# Changes to a nanobody against a bacterial regulator of autolytic activity

Target, the bacterial regulator of autolytic activity: MKTQTRREIGTQLSFALYGAASRMNRLHKPFLAPLGLTFPQYLVMLELFNETPRTVGDLGGKLGMDTGTITPVLKRLEAAGRVRRTRDRTDERRVLITLTDEGRALQDALWRITDNIKSACRLSDAKLEELRDTLNDFAHPADR

Starting nanobody binder, numbered sequentially along the chain: EVQLVESGGGLVQAGGSLRLSCVASGILFDDTIMAWYRQPPGNERDWVATIYRKHQRYADSVKGRFTVSRDNAKNTLYLQMNSLEPEDTATYYCWDFNRNIWGQGTLVTVSS

Co-folded model of the target and the binder:
Amino acid sequence: MKTQTRREIGTQLSFALYGAASRMNRLHKPFLAPLGLTFPQYLVMLELFNETPRTVGDLGGKLGMDTGTITPVLKRLEAAGRVRRTRDRTDERRVLITLTDEGRALQDALWRITDNIKSACRLSDAKLEELRDTLNDFAHPADR
Amino acid sequence: EVQLVESGGGLVQAGGSLRLSCVASGILFDDTIMAWYRQPPGNERDWVATIYRKHQRYADSVKGRFTVSRDNAKNTLYLQMNSLEPEDTATYYCWDFNRNIWGQGTLVTVSS
Repeated sequence: MKTQTRREIGTQLSFALYGAASRMNRLHKPFLAPLGLTFPQYLVMLELFNETPRTVGDLGGKLGMDTGTITPVLKRLEAAGRVRRTRDRTDERRVLITLTDEGRALQDALWRITDNIKSACRLSDAKLEELRDTLNDFAHPADR
Repeated sequence: EVQLVESGGGLVQAGGSLRLSCVASGILFDDTIMAWYRQPPGNERDWVATIYRKHQRYADSVKGRFTVSRDNAKNTLYLQMNSLEPEDTATYYCWDFNRNIWGQGTLVTVSS
């Protein structure tokens, strides 16, 4: 019984995470398609609005994207004229990401998407904060 | 109050052309993302085209036939629709994405 109950809880968690992520993607798609953005590109842009310049490694680490995942995202954003990738003059091993004027001009629109999605979640601010903290702890386990 | 008013809809034969206009009042178009959507009878609204600064994007179903443009001096957004097909029949809406406001729509009917 205890072993079966643990397997059921693990399966339920996997279904819940997959379903929640899938629903978040569907909620964003009507707003992102007109702007020519994918969901990963949207997340990258939001993080760059918080702080720029950023190294590719730091940005990838913050977003949970390894190099193989984030590099194609950044290349497509650069090709669309929304970010610029340059070598760091103080450390040539690092690539810096900055926003272009075209990318910066999207800030108000993308933050409005975030507000609309928050409202669509139909959770109180306290519940959203609790959920965010739990998911962050799950995704980034500490060894403390 | 901010308002968007579409005009230019009507009845046209397949293969024909129409030009839709959306006049904005109470706002300036500078750096505003504007879009055209359409709602076919009995269906949901579908995205058609977006204009943002110098960039235009189009749904695959209208690419090459429709052109979005704007005249910031007149606060007017345009949709030039060429080679119209019966499947293009819909109510066409202008949308200010940044403010999330819609016009009341203009009906386009394409007959065979």

All structures and outcomes were predicted rather than measured, and real binding may differ.

Trial 1. Were the binder to take on Arg53Ile+Arg57Gly, the predicted result would be a loss of binding. In CDR2 of the starting baseline, Arg53 formed a salt bridge with target Glu102, and Arg57 hydrogen-bonded to the backbone of target Ala33 and Pro34. Neither new side chain could supply such bonds, and the variant could not be placed reliably on the target. The effects of the two changes were not separated, and both were discarded.

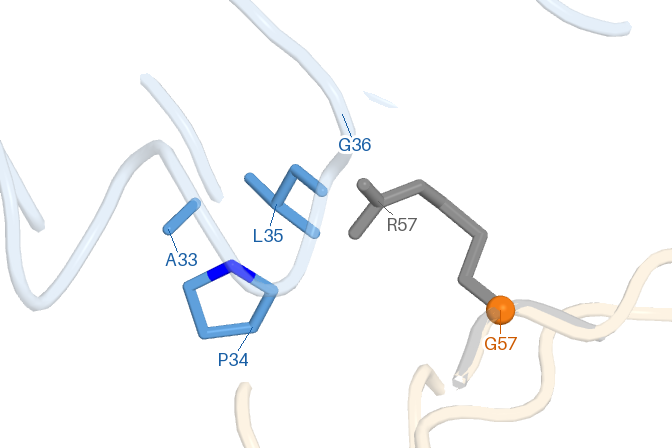
Arg57Gly near target Ala33, Pro34 and Leu35, overlaid on the baseline pose, with the old side chain gray, the new residue orange and target residues blue. Dashes in these pictures mark polar contacts in a single prediction; the discussion ignores those that don't recur across predictions.

Trial 2. The model indicated that Thr50Asp+Tyr52Trp weakened the interface. In the baseline CDR2, Thr50 hydrogen-bonded to the backbone of target Pro34, while Tyr52 lay against target Ala105 and Leu106. The variant had no dependable pose and was dropped. A carboxylate facing a backbone carbonyl, the bulk of tryptophan, or both may have been responsible.

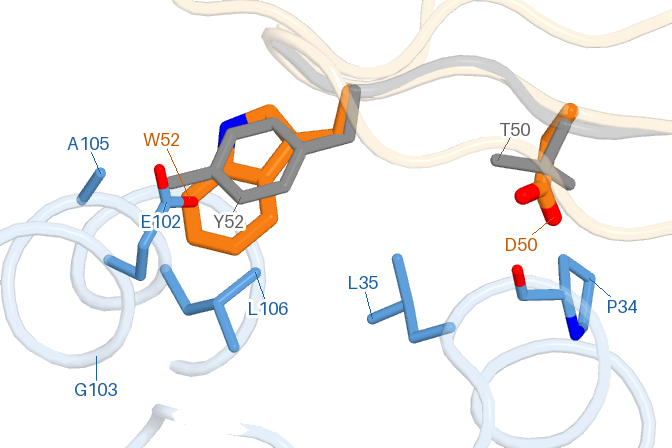
Thr50Asp+Tyr52Trp overlaid on the baseline pose, near target Pro34, Glu102, Ala105 and Leu106.

Trial 3. According to the structural model, Trp95Phe greatly increased binding. The CDR3 tryptophan had only grazed target Phe31, whereas phenylalanine packed against it, suggesting that the smaller ring fitted better. Binder Tyr37 gained a hydrogen bond to the backbone of target Pro30, and binder Tyr52 switched its hydrogen bond from the backbone of target Glu102 to target Arg82. This variant became the baseline.

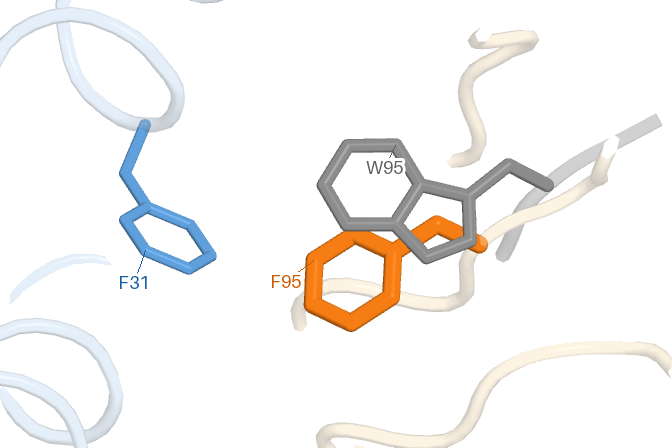
Trp95Phe beside target Phe31.

Trial 4. Tyr52Val was flagged for a possible loss of predicted affinity. This CDR2 tyrosine had hydrogen-bonded to target Arg82 and rested on target Leu106, but valine kept no consistent contact. A short side chain without a hydroxyl probably could serve neither role. Tyrosine was retained.

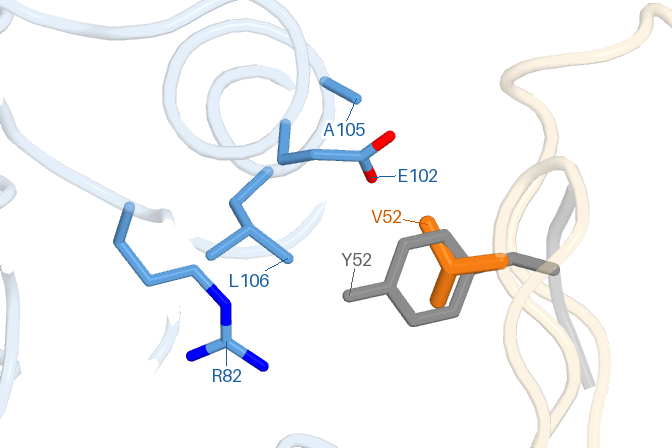
Tyr52Val with target Arg82, Glu102, Ala105 and Leu106.

Trial 5. Were the binder to adopt Ile33Val+Phe97Leu, the expected result would be improved binding. In CDR1, Ile33 had contacted target Leu35 and Leu106, while valine met target Ala109. In CDR3, Phe97 had spanned target Phe31, Pro34, Leu35 and Ala109, of which leucine kept only Leu35. Binder Tyr52 and Arg53 gained packing against target Ala105, although binder Tyr37 lost its hydrogen bond. Slightly smaller hydrophobic side chains may have let the loops settle more comfortably. Both changes entered the baseline, with their separate contributions unknown.

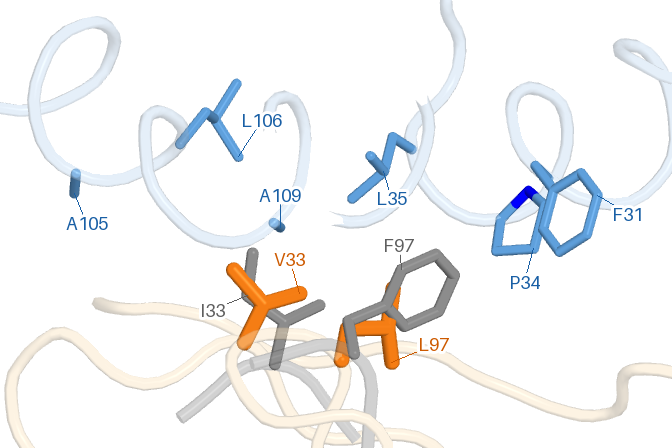
Ile33Val+Phe97Leu among target Phe31, Pro34, Leu35, Leu106 and Ala109.

Trial 6. The model indicated that Leu97Tyr weakened the interface. Tyrosine preserved this CDR3 position's contact with target Leu35, reached target Ala109 and Ile113, and hydrogen-bonded to the backbone of target Phe31. Binder Thr50, however, no longer packed against target Pro34. The cost of fitting a large, polar-tipped ring into a hydrophobic patch may have outweighed the added contacts. Leucine stayed.

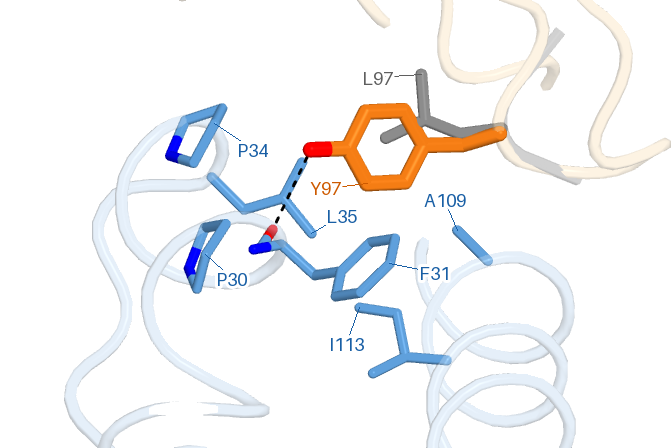
Leu97Tyr with target Phe31, Pro34, Leu35, Ala109 and Ile113.

Trial 7. According to the structural model, His55Arg+Asn98Glu decreased binding. In CDR2, Arg55 replaced histidine's hydrogen bond to target Glu102 with a salt bridge. In CDR3, Asn98 had touched target Asp108 and made a backbone hydrogen bond to target Arg112, whereas glutamate lay against target Ala109 and Arg112 in a shifted pose. Negative charge near target Asp108 may have been unfavorable, but the paired changes left the cause uncertain. Neither was kept.

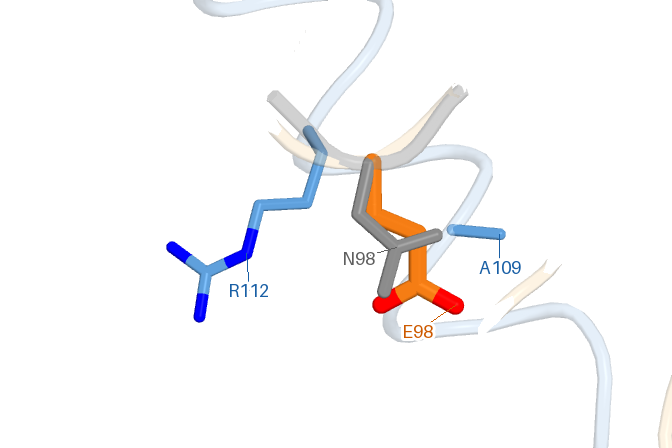
Asn98Glu near target Ala109 and Arg112, with the earlier binder overlaid on the new pose.

Trial 8. Arg57Tyr was flagged for a possible drop in modelled affinity. Tyrosine maintained this CDR2 position's packing against target Leu35 and hydrogen-bonded to target Arg82, but gave up arginine's bond to the backbone of target Ala33 and its contact with target Gly36. Arginine was probably better suited to the backbone carbonyls at this helix end, and it remained in the baseline.

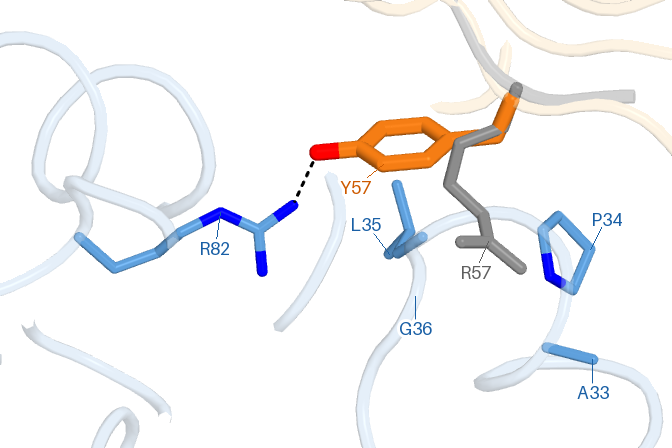
Arg57Tyr with target Ala33, Leu35, Gly36 and Arg82.

Trial 9. Were the binder to take on Asn98Arg, the predicted result would be a large loss of binding. Arginine kept the contacts of the CDR3 asparagine and added a salt bridge with target Asp108. Meanwhile, binder Tyr52 traded its hydrogen bond with target Arg82 for one with the backbone of target Glu102. These contacts did not explain so large a decline. The change was discarded.

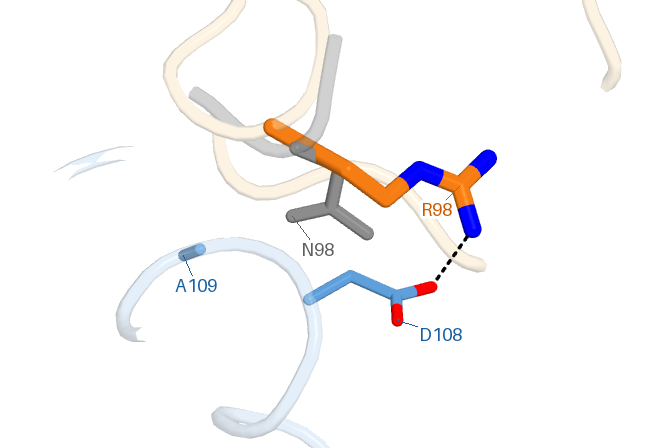
Asn98Arg beside target Asp108 and Ala109.

Trial 10. The model indicated that Leu97Ile+Asn98Lys greatly weakened the interface. In CDR3, Ile97 contacted target Ala109 instead of Leu35, Lys98 added a salt bridge with target Asp108, and Asn100 lost its hydrogen bond to target Asn116. Together with trial 9, this suggested that long, positive side chains suited binder position 98 poorly, although isoleucine may also have contributed. The baseline stood.

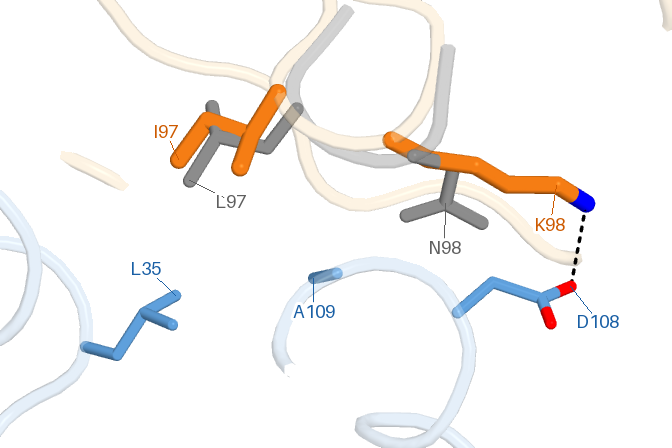
Leu97Ile+Asn98Lys with target Leu35, Asp108 and Ala109.

Trial 11. According to the structural model, Asp31Leu left binding essentially unaffected. The CDR1 aspartate had only brushed target Ala105, and leucine found no lasting contact, consistent with a position at the edge of the interface. The change was not carried forward.

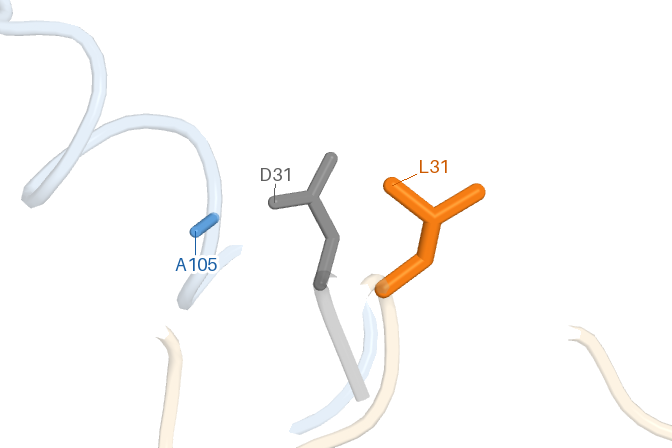
Asp31Leu near target Ala105.

Trial 12. Phe29Val+Asn98His was flagged for a possible loss of computed affinity. Neither residue at CDR1 position 29 engaged the target consistently. In CDR3, histidine hydrogen-bonded to target Asp108 and lay against target Ala109 and Arg112, without asparagine's backbone bond to the latter. The pose moved, and binder Tyr52 lost its bond to target Arg82. Removing binder Phe29 might also have loosened CDR1, so histidine could not be blamed alone. Both changes were dropped.

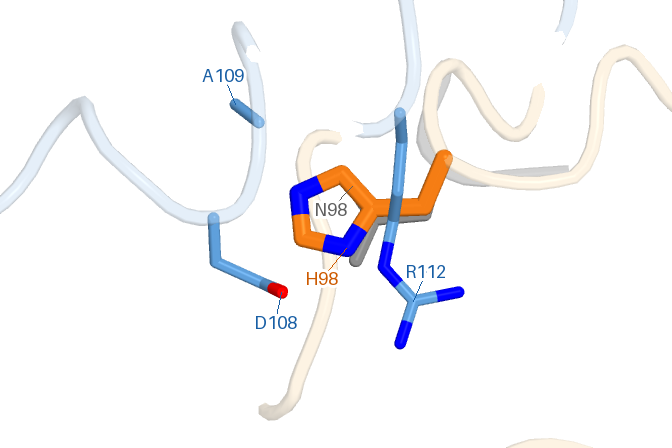
Asn98His near target Asp108, Ala109 and Arg112, with the earlier binder overlaid on the new pose.

Trial 13. Were the binder to adopt Arg53Asn+Leu97Pro, a large loss of binding would be expected. In CDR2, Asn53 hydrogen-bonded to the backbone of target Ala105 but lacked arginine's salt bridge with target Glu102. In CDR3, Pro97 met target Phe31 instead of Leu35, and the binder shifted. The lost charge pairing or proline's restriction of the backbone could have been responsible. The baseline was unchanged.

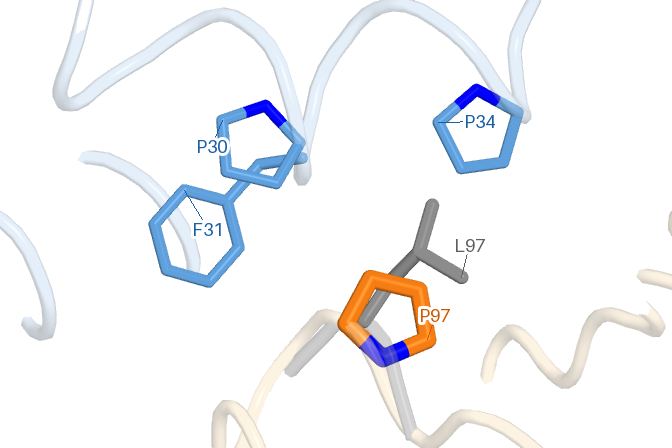
Leu97Pro near target Pro30, Phe31 and Pro34, with the earlier binder overlaid on the new pose.

Trial 14. The model indicated that Val33Pro+Leu97Gly severely weakened the interface. Binder Val33 and Leu97 had covered target Ala109 and Leu35, respectively, and no reliable arrangement emerged for the variant. Proline may have distorted CDR1, while glycine removed a hydrophobic side chain and may have made CDR3 too flexible. Neither change was retained.

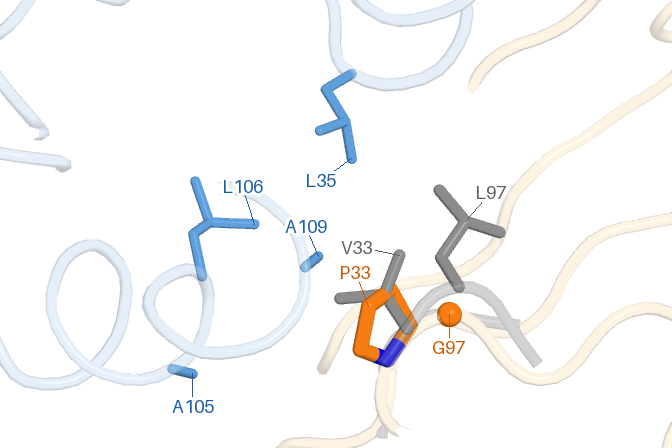
Val33Pro+Leu97Gly overlaid on the baseline pose, near target Leu35, Ala105, Leu106 and Ala109.

Trial 15. According to the structural model, His55Lys+Asn98Phe increased binding. In CDR2, lysine only skimmed target Glu102, to which histidine had hydrogen-bonded. In CDR3, Phe98 spread across target Asp108, Ala109 and Arg112, and its backbone bonded to target Asn116 instead of Arg112. The pose shifted, bringing binder Val33 onto target Leu35, binder Ala35 onto target Pro34, and binder Tyr37 back to the backbone of target Pro30. Those gains had also appeared in trials 7 and 12, so they were unlikely to be the whole explanation. The nonpolar ring's broad packing was a plausible contributor, but it was never tested alone. Both changes joined the baseline.

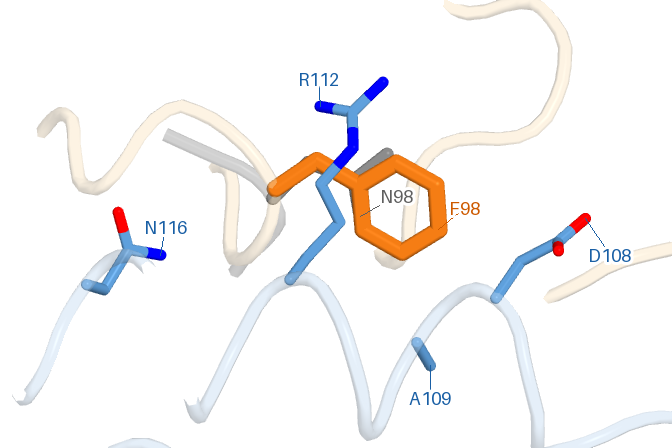
Asn98Phe near target Asp108, Ala109, Arg112 and Asn116, with the earlier binder overlaid on the new pose.

Trial 16. Arg57Phe+Phe98Glu was flagged for a possible large loss of predicted affinity. Despite lying near the like charge of target Arg82, binder Arg57 had hydrogen-bonded to the backbone of target Ala33 and Pro34, while binder Phe98 had covered target Asp108, Ala109 and Arg112. The variant could not be positioned with confidence, perhaps because it sacrificed both the CDR2 hydrogen bonds and the CDR3 ring packing. It was discarded.

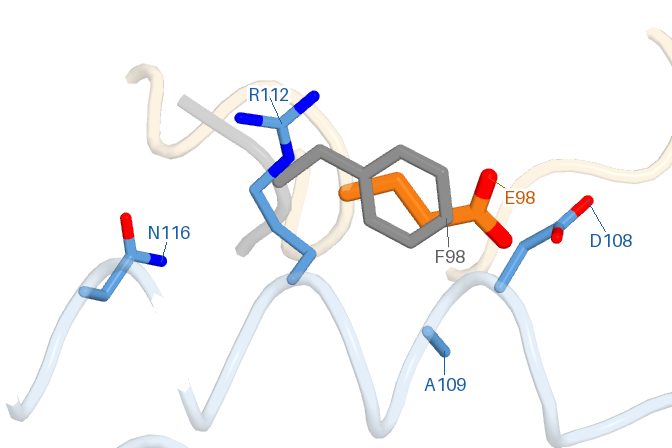
Phe98Glu with target Asp108, Ala109, Arg112 and Asn116.

The best design came from trial 15 and carried Ile33Val+His55Lys+Trp95Phe+Phe97Leu+Asn98Phe. Its interface was modelled with confidence, and it was predicted to bind far better than the starting nanobody.

Final sequence: EVQLVESGGGLVQAGGSLRLSCVASGILFDDTVMAWYRQPPGNERDWVATIYRKKQRYADSVKGRFTVSRDNAKNTLYLQMNSLEPEDTATYYCFDLFRNIWGQGTLVTVSS

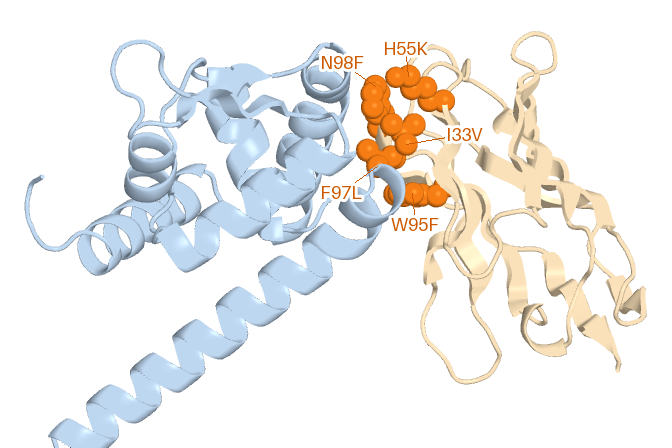
The final complex, with the target pale blue, the binder pale orange and side chains that differ from the start shown as orange spheres.

Overall, the predictions favored nonpolar CDR3 side chains fitted to the target's helices. Binder Phe95 against target Phe31 gave the only gain traced to a single change. Binder Leu97 ended up against target Phe31, Pro34 and Ile113, and binder Phe98 across target Asp108, Ala109 and Arg112, with the small CDR1 residue Val33 covering target Leu35. Each of these last three binder residues arrived as part of a pair.

Around that core, the predictions favored hydrogen-bond donors directed at the target backbone: binder Tyr37 to target Pro30, binder Thr50 to target Pro34, binder Arg57 to target Ala33 and Pro34, and binder Tyr52 and Arg53 to target Ala105. Binder Arg53 also paired with target Asp108 in the final pose, and framework Trp47 rested on target Ala33 and Pro34. Single changes supported keeping tyrosine at binder position 52 and arginine at 57.

The predictions disfavored tryptophan at binder position 95, tyrosine at 97 and arginine at 98. Paired changes also argued, less directly, against lysine, glutamate or histidine at 98, proline at 33, and proline or glycine at 97. New salt bridges to target Glu102 or Asp108 were not enough to improve predicted binding.